# Design review: a minibinder against a sigma factor 70 region 4 domain

The binder covered a helical surface where L142 and several alanines lay among N138 and the basic residues R143, K146 and R152.That surface belongs to the target, an RNA polymerase sigma factor 70 region 4 type 2 domain-containing protein from Actinomycetota.

Target sequence, possibly a single domain: MSPEEFTATYRQLLPQITKYLARRVSPSDVEEIASRIFEIAWLKRTQAPKGFELPWLYRIAGYVVANHRRSENTKASFLLGFRPIDSSPSAEEIAISDLALSEAWAKLTPAERLVISLSAFEGLDNPSAAITLEISTNAFALRLSKAKAKLRKLLS

Starting minibinder, 93 residues: SGYEDVPYNDDDRKFVDLTAKLIENAKSPQEVMDILKEVLKVTDDKNELFAVLAHVKWLYEKKPTDANREYYEFFKKEVLKRRGGDPELLKYM

All structures and changes in binding described here came from computation, not experiment.

## 1. K14Q/E38I

On the binder, K14 in helix 1 sat near the like-charged target R152, while E38 in helix 2 lay against target A139, L142 and R143 and formed a salt bridge with the arginine. Replacing both was predicted to destabilize the complex greatly, and no reliable binding mode emerged. Loss of the salt bridge may have outweighed any relief of repulsion, though the two mutations were not separated.

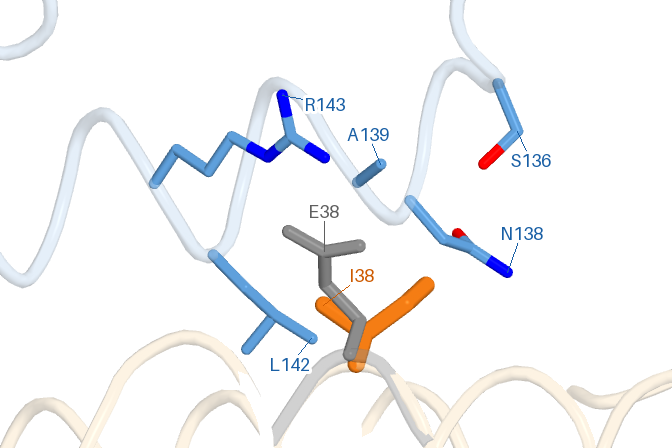
E38I near target A139, L142 and R143, with the old side chain gray, the new one orange and target residues blue. Throughout, dashed lines are the polar contacts of just the one model drawn; the discussion ignores those that don't recur across predictions.

## 2. P7E/E48D

Binder P7, in a loop, had no lasting contact with the target, and E48 in helix 3 rested against target K146 in a salt bridge. This candidate was expected to be a stronger binder and became the working design. D48 kept the bridge without the packing, and E7 stayed out of contact. The shorter acid may meet the lysine more favorably, but either mutation could have been responsible.

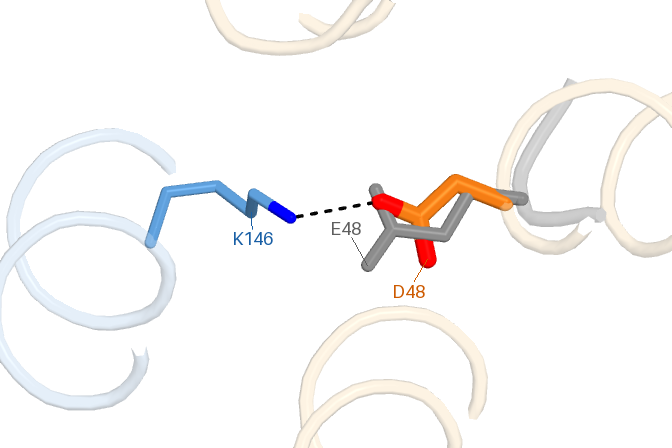
E48D beside target K146.

## 3. F15V

F15, in binder helix 1, lay against target L142 and K146. With valine there, the design was much less likely to bind, by the model, and could not be placed with confidence. A small branched side chain probably cannot cover both the leucine and the lysine's hydrocarbon stem as the ring did.

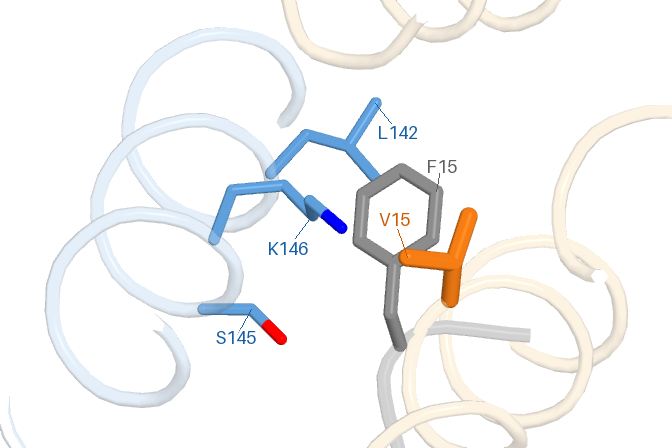
F15V overlaid on the earlier pose, with target L142, S145 and K146.

## 4. N9D/H55Y

Neither N9, in a binder loop, nor H55, in helix 3, touched the target consistently. The pair of mutations was predicted to destabilize the complex. The new residues also stayed off the target, while binder V39 gained packing against target L142. These contacts did not explain the decline.

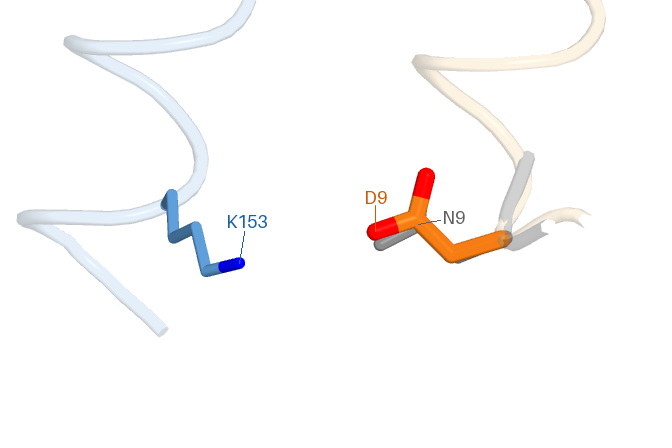
N9D with target K153.

## 5. D45W

D45, in the loop between binder helices 2 and 3, only grazed target K146. The tryptophan variant was expected to be a far weaker binder, and its placement was uncertain. The aspartate may have offered useful negative charge near the lysine, or supported a loop shape that a bulky ring disturbed.

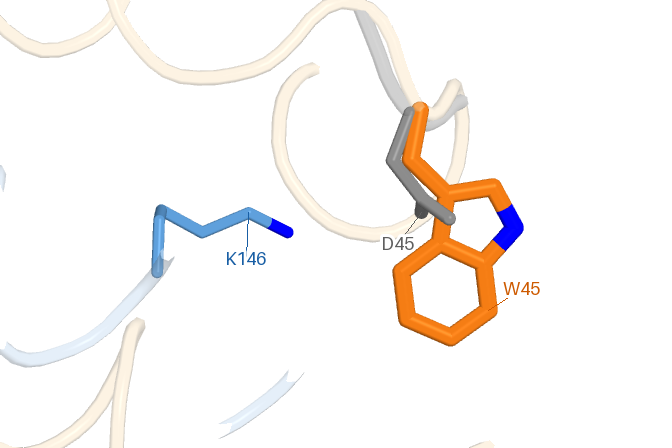
D45W overlaid on the earlier pose, beside target K146.

## 6. E38Q/D48N

Binder E38 and D48 formed salt bridges with target R143 and K146, respectively. Converting both acids to amides made binding much less likely, by the model, and left no dependable pose. Because amides keep roughly the same size and can still hydrogen bond, the result suggested that charge itself mattered at one or both positions.

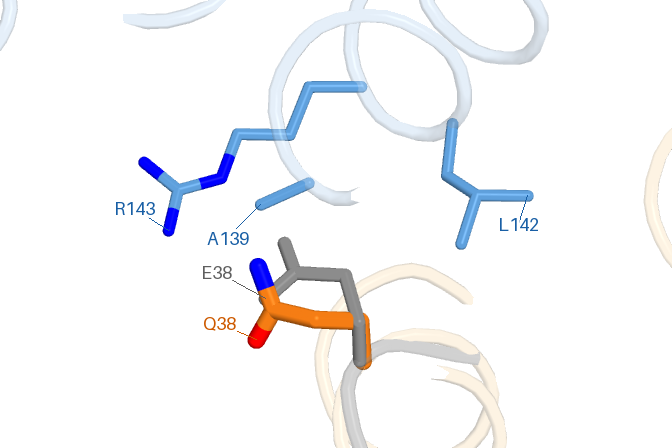
E38Q overlaid on the earlier pose, with target A139, L142 and R143.

## 7. D45Y

Tyrosine replaced binder D45, the loop residue at the fringe of target K146. The prediction was a greatly destabilized complex, with no well-defined arrangement of the partners. Tyrosine and tryptophan both removed a charge and added an aromatic ring, so lost attraction and crowding remained equally plausible causes.

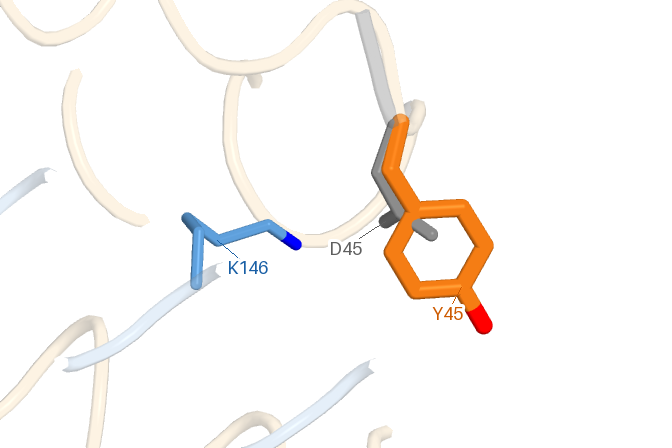
D45Y overlaid on the earlier pose, beside target K146.

## 8. E24K/Y60L

E24 in binder helix 1 and Y60 in helix 3 made no persistent contact with the target. This candidate was expected to be a weaker binder. K24 and L60 made none either, so the interface offered no explanation, although an effect on the binder's fold or overall charge was possible.

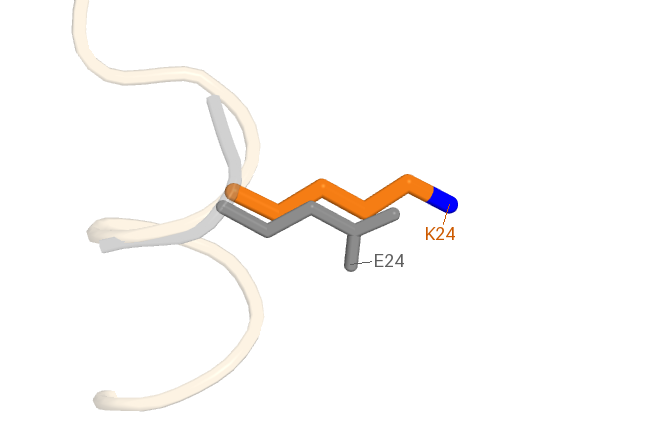
E24K, with no target residue near enough to draw.

## 9. V39A

V39, in binder helix 2, made only glancing contact with target L142. Trimming it to alanine was predicted to destabilize the complex severely. A39 still brushed the leucine, but the binder shifted on the target. The valine may have braced the helices that present the binding face, a role its slight direct contact would conceal.

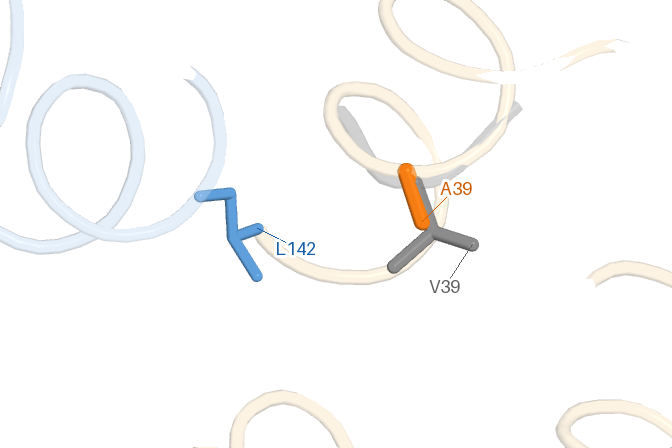
V39A near target L142.

## 10. L18R/K41I

Binder L18 in helix 1 covered target A141 and L142, and K41 in helix 2 stood close to the positive target R143. By the model, the double mutant was far less likely to bind, and it found no convincing position. Arginine probably brought a charge into a nonpolar contact on an already basic surface, though the share due to K41I was unknown.

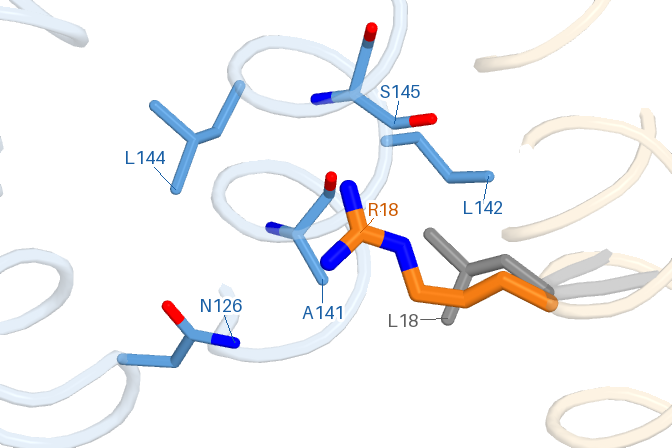
L18R overlaid on the earlier pose, with target A141, L142, L144 and S145.

## 11. L22N

L22, further along binder helix 1, pressed against target N138 and L142. Asparagine was expected to give a much weaker binder, and no trustworthy pose resulted. A shorter, polar side chain likely left a gap in the hydrophobic cover over the target leucine, and asparagine also favors helices less.

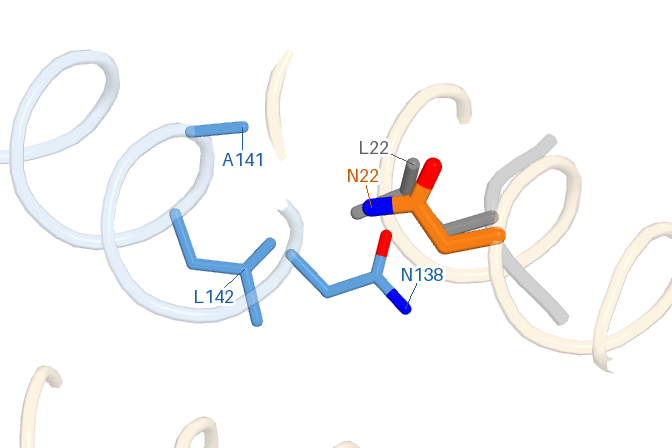
L22N with target N138, A141 and L142.

## 12. K14E

Binder K14 held its positive charge close to target R152. Reversing that charge was predicted to stabilize the complex, and K14E joined P7E/E48D in the working design. E14 formed a salt bridge with the arginine, so the gain plausibly came from turning repulsion into attraction. The neutral glutamine of the first candidate could not form that bridge and had been paired with E38I.

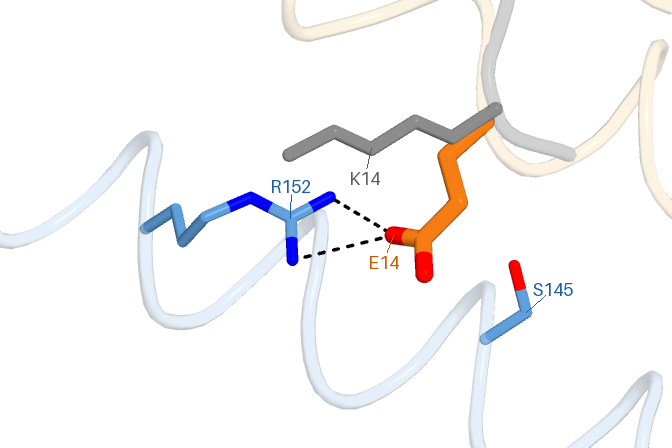
K14E with target S145 and R152.

## 13. T43Y/D48W

Binder T43, in the loop after helix 2, leaned on target K146, whose charge was paired with binder D48. With aromatic residues at both sites, the model rated binding much less likely and gave no reliable placement. The salt bridge was necessarily lost, and two large rings may also have crowded the lysine.

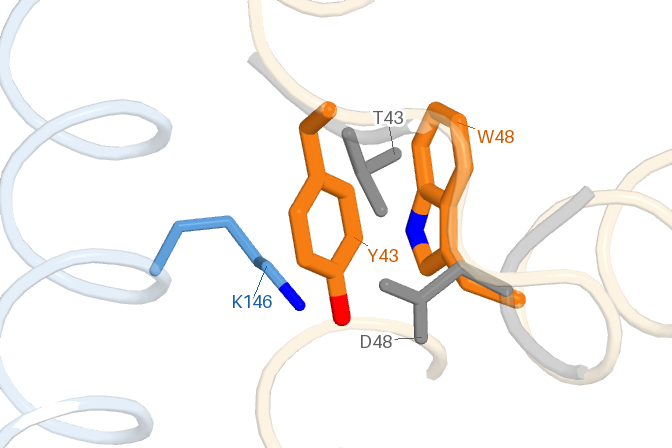
T43Y/D48W overlaid on the earlier pose, around target K146.

## 14. D10P/E24K

D10 and E24, both in binder helix 1, lacked stable target contacts. Predicted binding was essentially unchanged, and the mutations were not carried forward. Neither new residue engaged the target. Proline may have been tolerated because it sat near the start of the helix. The result also hinted that Y60L caused the decline in candidate 8, although E24K was never tested alone.

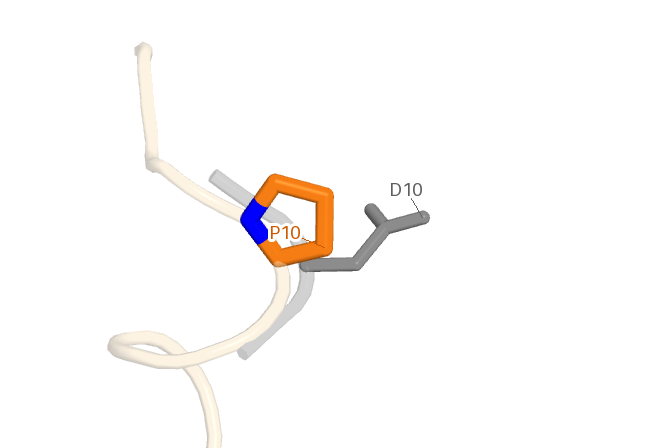
D10P, with no target residue within drawing range.

## 15. D48Y

D48, in binder helix 3, formed a salt bridge with target K146. Tyrosine at this position was expected to make a far weaker binder. Y48 had no steady hold on the target, and packing gained between binder D11 and target A149 did not compensate. This single mutation gave the clearest evidence that position 48 needed an acid.

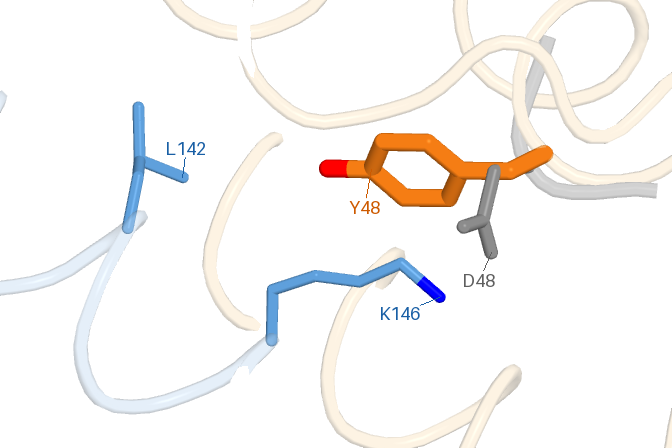
D48Y with target L142 and K146.

## The final design and what the target wants

The best design carried P7E/K14E/E48D. It was expected to be a far stronger binder than the start, and its interface was modelled with confidence.

Final sequence: SGYEDVEYNDDDREFVDLTAKLIENAKSPQEVMDILKEVLKVTDDKNDLFAVLAHVKWLYEKKPTDANREYYEFFKKEVLKRRGGDPELLKYM

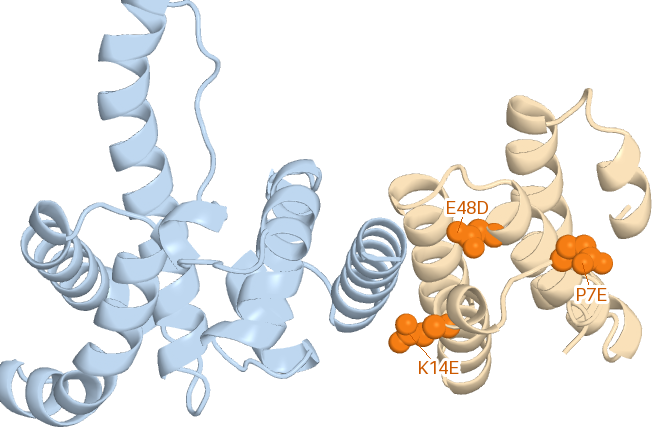
The final complex, with the target pale blue, the binder pale orange and side chains that differ from the start as orange spheres.

The predictions favored a hydrophobic center around target L142, supplied by binder F15, L18 and L22, with valine retained at position 39. Around it they favored an acid for each basic target residue: E14 for R152, E38 for R143 and D48 for K146. The case for E38 rested on its contacts and on double mutants. Binder V42 and T43 added packing against target K146, while binder E31 hydrogen bonded to target N138 and I35 lay against it. None of those four was varied alone.

The predictions disfavored smaller or polar side chains in the hydrophobic center, loss of the bridging acids, and aromatic residues at binder positions 45 and 48. They also favored caution with residues such as V39 and D45, where little direct contact did not mean freedom to mutate.